User: What chemical problem does a binder face on this nuclear transport factor 2 family protein from Acidimicrobiia?

Target sequence: MREDAAMAGDTGGEHAASRNETSAESVVRAYWERVWLERDLDALEDLIADPLVRHTAEGTLSLTRREFRLRLADAFEMVRATEVSIDAITADGPTVWIRLTLRGVSLATAAPMSLAWLAQYRIEAGRIAELWALHQPGTDWSTR

Starting nanobody: EVQLVESGGGLVQAGGSLRLSCVASGIIRSSFDMAWYRQPPGNERDWVATIMFGFIVQADSVKGRFTVSRDNAKNTLYLQMNSLEPEDTATYYCWDYFGNIWGQGTLVTVSS

Computed backbone of the complex, before any changes:
């Protein structure tokens, strides 16, 4: 049990473990890092519930994990994410709110792209189960 | 099941503009991720533009001239085509990534 205080700085984050750091917030951060930046679709087994419910400006869509994986694979043939800037993030229990900017390139044209995201996630059993998102292509909300 | 119906095609002079519509309807839900393709007479179907996961990407041949947009209240995907050239003559189809289905197509003819 004991990684003592000298080792328990913020590397383990656990004294106590603020459950936000090791659970809900970390799931959302891992999703953007492992799936979008690292293009690791196998990570969906760890990070996405089955089904996943997405609410966007286009409406509501419930997807099995397999359906979501296939759509991401199609997207990855068209765009490459090169950077995720998490501009603000906060968690309250299983609920995470995020404002972020995704930067990348179009694989068809090599043109740079950006996408601003504002989203709420509901985490269930360590996985993203539901999200509400608004997004704006071509916008970069990063404070830098 | 999602159904896709394209409209807005027709005959237009070179340099002109058209707006195509693709109405997505279905029993339960429509896709948020869709594309436009076109098939010139006697040729293969070519990709034109995609909206997926909030990204909009376009083929080099239409960049700067065509714009994709979506009206969520009407479940309609649009293709605004400006500065049309005779080489844009084709039957235009929309594609729904969720349902893996095509619309029936709408013919655009650009005369010189």
């Amino acid at each position: 049990m004991r990684e003592d205080a000298a080792m328990a700085g913020d590397t383990g984050g656990e004294h106590a473990a603020s459950r936000n750091e090791t659970s809900a917030e970390s799931v959302v951060r891992a999703y953007w890092e492992r799936v979008w930046l690292e293009r690791d679709l196998d990570a969906l087994e760890d990070l996405i519930a089955d089904p996943l419910v997405r609410h966007t400006a286009e409406g509501t869509l419930s997807l099995t994990r397999r359906e979501f994986r296939l759509r991401l694979a199609d997207a990855f043939e068209m765009v490459r994410a090169t950077e995720v800037s998490i501009d603000a993030i906060t968690a309250d229990g299983p609920t995470v709110w995020i404002r972020l900017t995704l930067r990348g390139v179009s694989l068809a044209t090599a043109a740079p792209m950006s996408l601003a995201w504002l989203a709420q996630y509901r985490i269930e059993a360590g996985r993203i189960a539901e999200l509400w998102a608004l997004h704006q292509p071509g916008t970069d909300w990063s404070t830098r | 099941e999602v159904q896709l119906v394209e409209s807005g095609g027709g005959l237009v002079q070179a340099g002109g503009s058209l707006r195509l519509s693709c109405v997505a309807s279905g029993i339960i839900r429509s896709s948020f991720d869709m594309a436009w393709y076109r098939q010139p007479p006697g040729n293969e179907r070519d990709w034109v533009a995609t909206i997926m996961f909030g990204f909009i990407v376009q083929a080099d041949s239409v960049k700067g001239r065509f714009t994709v947009s979506r009206d969520n209240a009407k479940n309609t995907l649009y293709l605004q085509m400006n500065s049309l050239e005779p080489e844009d003559t084709a039957t235009y189809y929309c594609w729904d990534y969720f349902g893996n289905i095509w619309g029936q197509g709408t013919l655009v003819t650009v005369s010189s």

Reply: It must cover a greasy surface while accommodating the charges around it. The target offers nonpolar Trp36, Phe68, Leu72, Met78 and Met113 alongside positive Arg54 and Arg71 and negative Glu58, Glu67 and Asp74. All structures here, and all verdicts on whether binding rises, falls or holds, are computed rather than measured. Mutations are in the nanobody, numbered sequentially along its chain, and each variant is compared with the template, the best design so far.

User: Should Phe32Asp/Phe98Ile be considered a gain-of-binding variant?

Reply: Yes, it is predicted to gain binding, and it becomes the template. In CDR1, Phe32 lies against the target's Glu58 and Gly59, whereas Asp32 forms a salt bridge with its Arg54, despite approaching the like-charged Glu58. In CDR3, Ile98 trades the target's Leu63 and Glu67 for Leu61 and Arg71. The new ion pair plausibly helps, but the mutations are not separated.

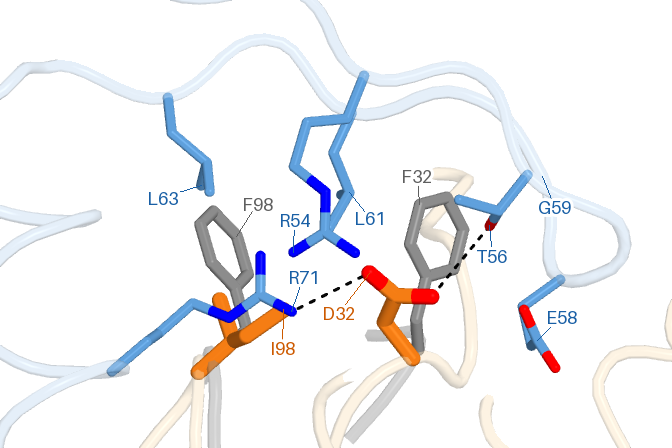
Phe32Asp/Phe98Ile near the target's Arg54, Glu58, Leu61 and Arg71, with old side chains gray, new ones orange and target residues blue. The close-ups each come from a single predicted structure, whose polar contacts are dashed; a bond that most other predictions lack is treated as absent in the text.

User: Does Ser31Arg/Gly54Val reduce the binder's affinity for the target?

Reply: Yes, predicted affinity falls sharply. In the template, Ser31 of CDR1 only grazes the target's Glu58, and Gly54 of CDR2 skims its Leu115, His135 and Pro137. The variant cannot be placed reliably, so its contacts are unknown. Both mutations enlarge small residues, which may cause crowding.

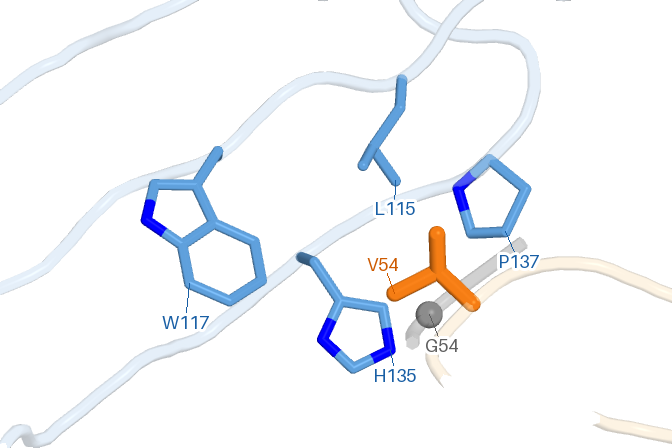
Gly54Val beside the target's Leu115, Trp117, His135 and Pro137.

User: Pick the right word for the Ser30Gly/Phe53Leu variant's binding: stronger or weaker?

Reply: Weaker, by prediction. Phe53 in CDR2 nestles among the target's Trp36, Arg54, Phe68, Arg71, Leu72 and Ala75; leucine reaches only Arg71 and Leu72. Gly30 exchanges contact with the target's Leu61 for a backbone hydrogen bond to Glu58, and framework Trp47 loses the target's Met78. An underfilled pocket is a likely cost.

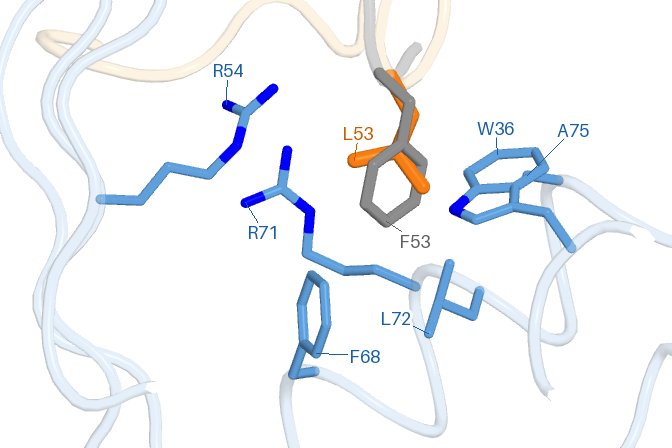
Phe53Leu among the target's Trp36, Phe68, Arg71 and Leu72.

User: Explain whether Ser31Arg/Asp33Ser gains or loses affinity compared with the template.

Reply: It loses a great deal of computed affinity. Asp33 in CDR1 forms a salt bridge with the target's Arg71, which serine reduces to a hydrogen bond. Arg31, like the serine it replaces, hardly meets the target's Glu58. Giving up an ion pair without gaining one may explain the loss, even though Asp32 no longer sits close to Glu58.

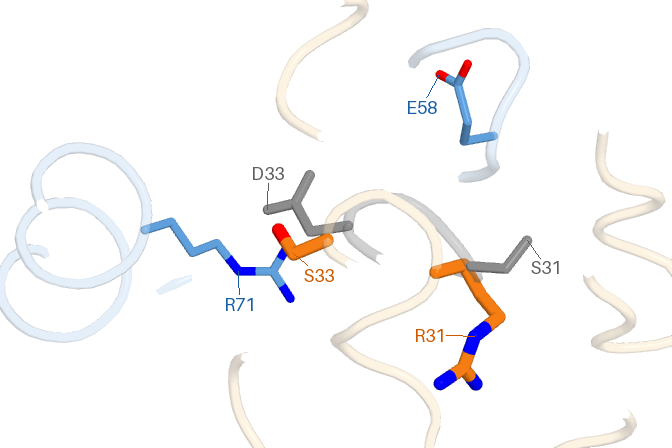
Ser31Arg/Asp33Ser with the target's Glu58 and Arg71.

User: Does Phe53Met/Ala59Thr count as a gain-of-binding variant?

Reply: No, it is predicted to lose binding. Met53 keeps the target's Trp36, Arg71, Leu72 and Ala75 but misses Arg54 and Phe68, suggesting that a flexible chain fills this space less well than a flat ring. Ala59 in CDR2 only brushes the target's Thr109, and Thr59 finds no lasting partner.

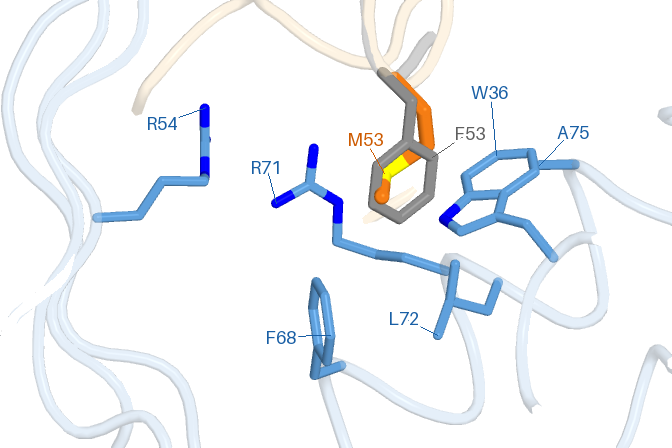
Phe53Met among the target's Trp36, Arg54, Phe68 and Leu72.

User: Does Asp33Ile/Phe55Ile reduce affinity?

Reply: Yes, greatly, in the prediction, and no dependable binding arrangement emerges. Isoleucine cannot reproduce Asp33's salt bridge to the target's Arg71. It is also shorter than Phe55 of CDR2, which rests on the target's nonpolar Trp36, Ala75, Val79 and Met113. Either change could be responsible.

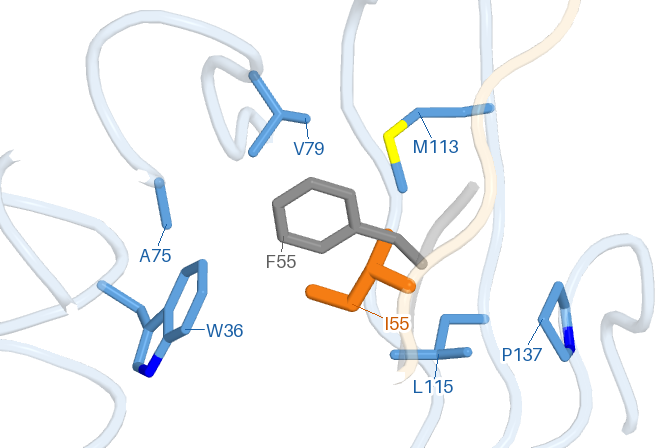
Phe55Ile near the target's Trp36, Ala75, Val79 and Met113.

User: Which word fits binding by Ser31Asp/Tyr97Leu, stronger or weaker?

Reply: Much weaker, as modelled, with the binder's placement uncertain. Ser31 lies at the edge of the target's Glu58, where an aspartate might be repelled. Tyr97 in CDR3 leans on the target's Asp74, and leucine has neither its ring nor its hydroxyl.

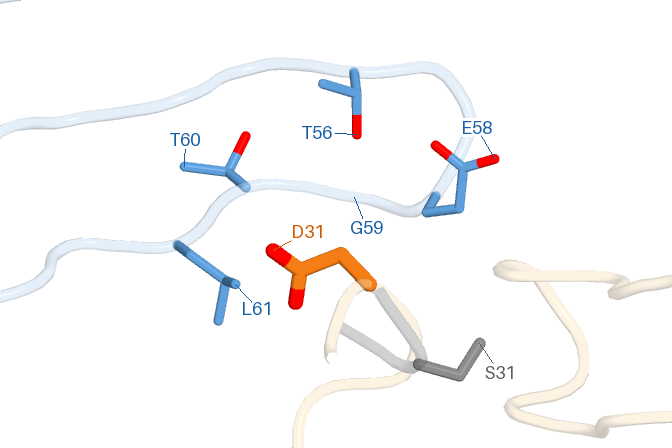
Ser31Asp, laid onto the template's pose, near the target's Thr56, Glu58 and Leu61.

User: Explain whether Ser30Gly/Gly54Glu gains or loses affinity.

Reply: Its predicted affinity drops steeply. Gly30 retains only a faint contact with the target's Leu61. Glu54, unlike glycine, forms a salt bridge with the target's Arg54 and touches His135, while Asp32 is no longer close to Glu58. These contacts do not explain so large a loss; an added salt bridge is no guarantee of improvement.

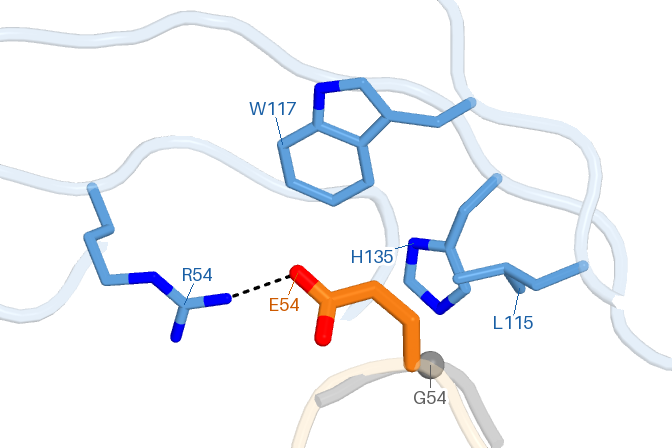
Gly54Glu with the target's Arg54, Leu115, Trp117 and His135.

User: Should Asp33Pro/Met52Glu be considered a gain-of-binding variant?

Reply: No, it is expected to lose binding heavily, and its position on the target is unresolved. Proline removes the charge that pairs with the target's Arg71 and constrains the backbone. Met52 in CDR2 lies against the target's Asp74 and Ala75, so glutamate there could set one acid beside another.

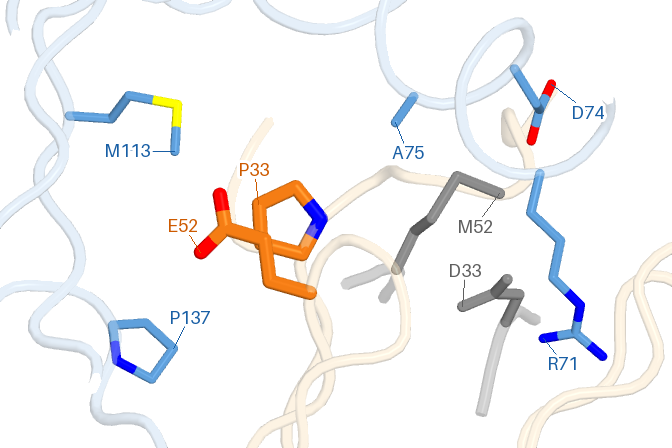
Asp33Pro/Met52Glu near the target's Arg71, Asp74 and Ala75.

User: Does Ser31Phe/Phe53Ile reduce affinity?

Reply: Yes, the computed reduction is large, with no trustworthy complex to inspect. A bulky ring replaces the small serine near the target's Glu58, while a branched chain replaces the ring held by its Trp36, Phe68 and Leu72. Both may fit poorly.

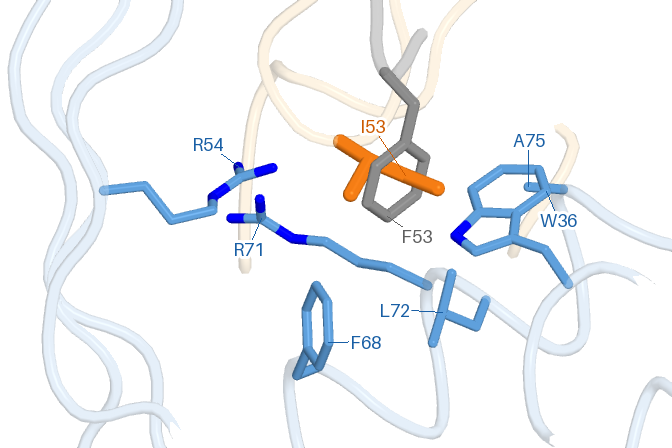
Phe53Ile among the target's Trp36, Phe68, Arg71 and Leu72.

User: Pick the word for Thr50Ile/Phe53Trp binding: stronger or weaker?

Reply: Far weaker, by prediction, and the docking is uncertain. Thr50 in CDR2 touches the target's Met78, a reasonable partner for isoleucine in principle. Tryptophan keeps position 53 aromatic but may be too large for the pocket phenylalanine occupies, though its effect is not isolated.

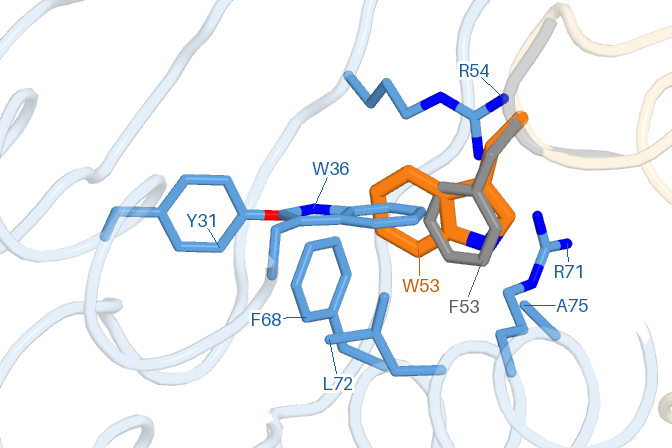
Phe53Trp among the target's Tyr31, Trp36, Phe68 and Leu72.

User: Does Ser31His/Gly54Asn gain or lose affinity compared with the template?

Reply: It loses much of its predicted affinity and has no reliable placement. Both original residues make only glancing contacts, Ser31 with the target's Glu58 and Gly54 with its Leu115, His135 and Pro137. Such residues may matter for their small size or the loop shape they allow.

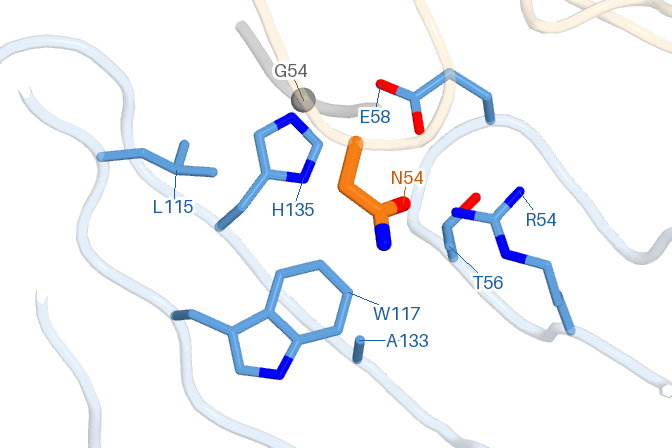
Gly54Asn near the target's Arg54, Leu115, Trp117 and His135.

User: Is Asp32Glu/Tyr97Glu a gain-of-binding variant?

Reply: Yes, it gains binding in the prediction and becomes the template. Asp32 pairs only with the target's Arg54; Glu32, one carbon longer, bridges both Arg54 and Arg71 and rests against Glu58. Glu97 replaces tyrosine's contact with the target's Asp74 with a close approach of like charges. The double salt bridge probably outweighs that repulsion.

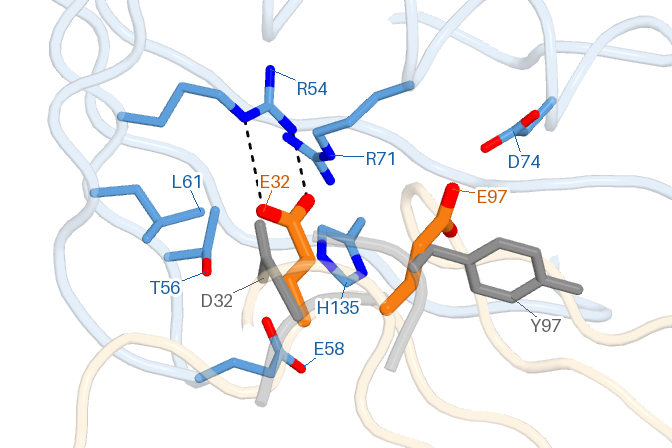
Asp32Glu/Tyr97Glu with the target's Arg54, Glu58, Arg71 and Asp74.

User: Does Glu97Tyr/Ile98Phe reduce affinity?

Reply: No, it raises predicted affinity, and this variant becomes the template. Both starting CDR3 residues return. Tyr97 removes the like-charge pairing, hydrogen-bonds to the target's Asp74 and lies against Arg71. Phe98 keeps isoleucine's contacts with the target's Leu61 and Arg71 and adds Leu63. Elsewhere, Arg29 gains a hydrogen bond to the target's Ser62 backbone, Glu32 gains one to His135, and Met52 shifts from Asp74 to Arg71. The earlier improvements may therefore have come despite their CDR3 mutations.

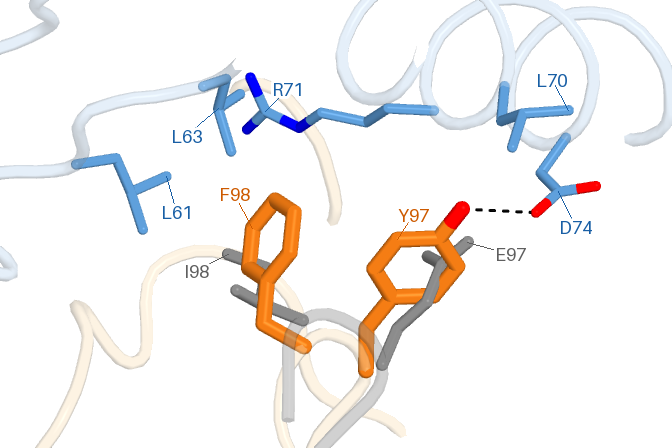
Glu97Tyr/Ile98Phe with the target's Leu61, Leu63, Arg71 and Asp74.

User: Is binding by Arg29Leu/Phe98Trp stronger or weaker?

Reply: Much weaker, as computed. Arg29 in CDR1 makes a salt bridge to the target's Glu67 as well as the Ser62 hydrogen bond; leucine makes neither and just skims Leu61. Trp98 keeps the target's Arg71 but loses both leucines. Glu32 also loses its bond to the target's His135. Some added nonpolar contacts from the binder's Trp47 and Phe55 apparently cannot compensate.

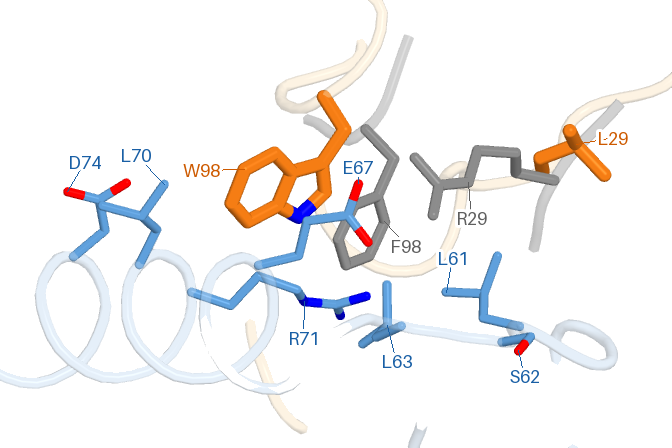
Arg29Leu/Phe98Trp near the target's Leu61, Ser62, Leu63, Glu67 and Arg71.

User: Explain whether Val57Phe/Phe98Val gains or loses affinity.

Reply: It is predicted to lose affinity by a wide margin. In CDR2, Val57 touches the target's Met78 and Ser106, while Phe57 reaches Met78, Val79 and Met113. Val98 keeps only the target's Leu61, giving up Leu63 and Arg71. Glu32 again loses the target's His135, and Met52 slips from Arg71 and Met78 to Asp74. The larger ring may displace its neighbours, or valine may simply cover too little.

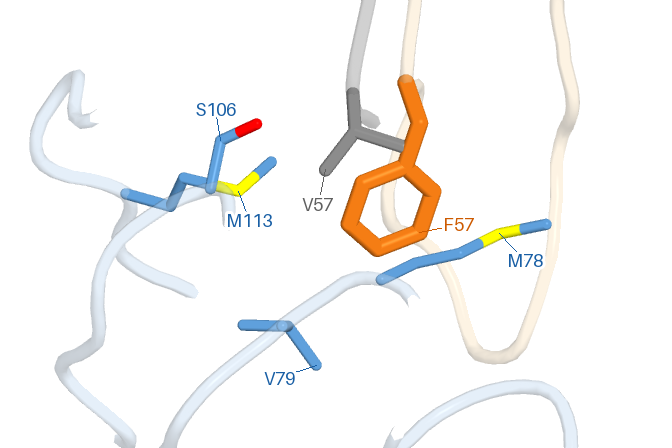
Val57Phe beside the target's Met78, Val79, Ser106 and Met113.

User: Should Glu32Gln/Phe53Tyr be considered a gain-of-binding variant?

Reply: No, modelled binding falls sharply, leaving no credible complex. Glutamine has glutamate's reach but lacks the charge for salt bridges to the target's Arg54 and Arg71. Tyrosine adds a hydroxyl to a ring in a largely nonpolar pocket. Either small chemical change could be costly.

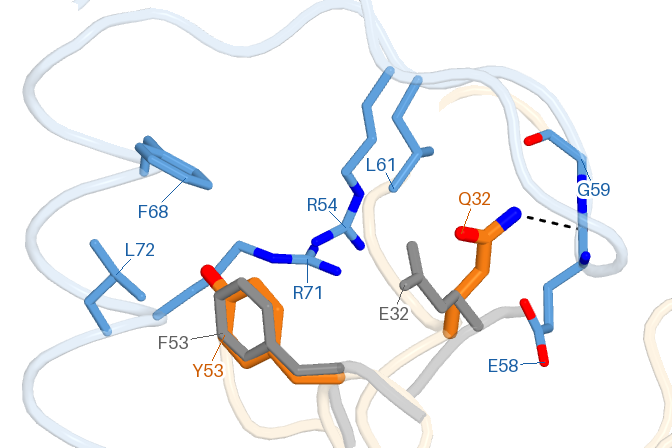
Glu32Gln/Phe53Tyr near the target's Arg54, Phe68, Arg71 and Leu72.

User: Does Phe53Asp/Val57Phe reduce affinity?

Reply: Yes, predicted affinity is far lower, and the binding geometry is undetermined. Although the target's two arginines border position 53, aspartate would put a charge among its Trp36, Phe68 and Leu72 and leave space unfilled. Phe57 again adds bulk beside the target's Met78, so the blame cannot be divided.

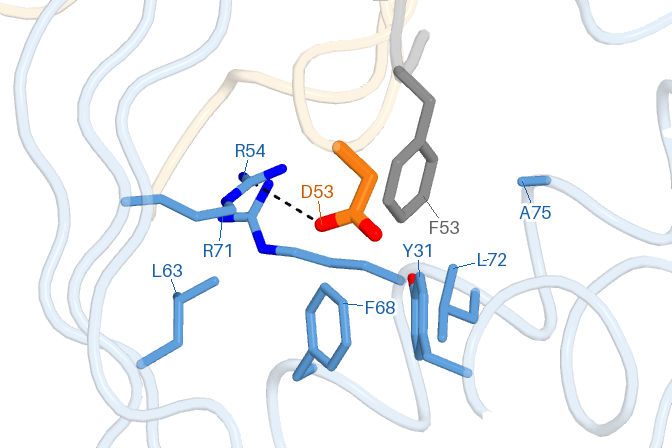
Phe53Asp among the target's Arg54, Phe68, Arg71 and Leu72.

User: Which design comes out best overall?

Reply: The template established by Glu97Tyr/Ile98Phe: EVQLVESGGGLVQAGGSLRLSCVASGIIRSSEDMAWYRQPPGNERDWVATIMFGFIVQADSVKGRFTVSRDNAKNTLYLQMNSLEPEDTATYYCWDYFGNIWGQGTLVTVSS

Its interface is modelled with confidence, and its predicted binding is far better than the starting nanobody's. They differ only by Phe32Glu, which isolates that mutation as the source of the net gain.

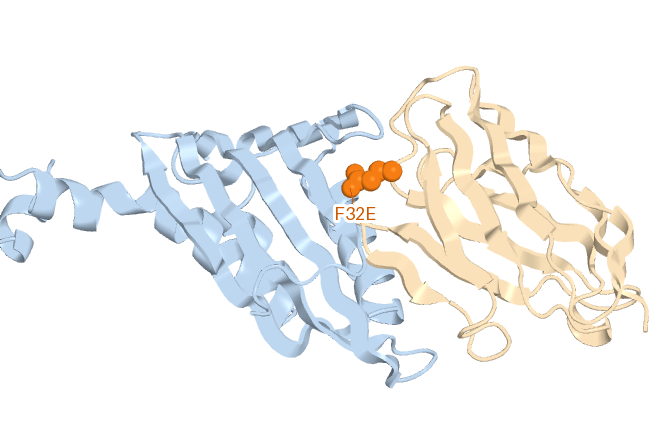
The final complex, with the target pale blue, the binder pale orange and the Phe32Glu side chain as orange spheres.

User: What does this target want from a binder?

Reply: The predictions favor an aromatic core with precisely placed charges around it. Glutamate at binder position 32 has the charge and length to bridge the target's Arg54 and Arg71, and it hydrogen-bonds to His135. Asp33 also pairs with the target's Arg71, and Arg29 with its Glu67.

For the core, they favor Phe53 in the pocket lined by the target's Trp36, Phe68 and Leu72, with Phe55, Met52 and Val57 covering the nonpolar surface around its Met78. In CDR3, Tyr97 suits the target's Asp74, and Phe98 spans its Leu61, Leu63 and Arg71.

They disfavor replacing Phe53, enlarging Ser31 or Gly54, removing the charges at binder positions 29, 32 and 33, and probably placing an acid beside the target's Asp74. Those cautions come from paired mutations, so each is less certain than the predicted benefit of Glu32.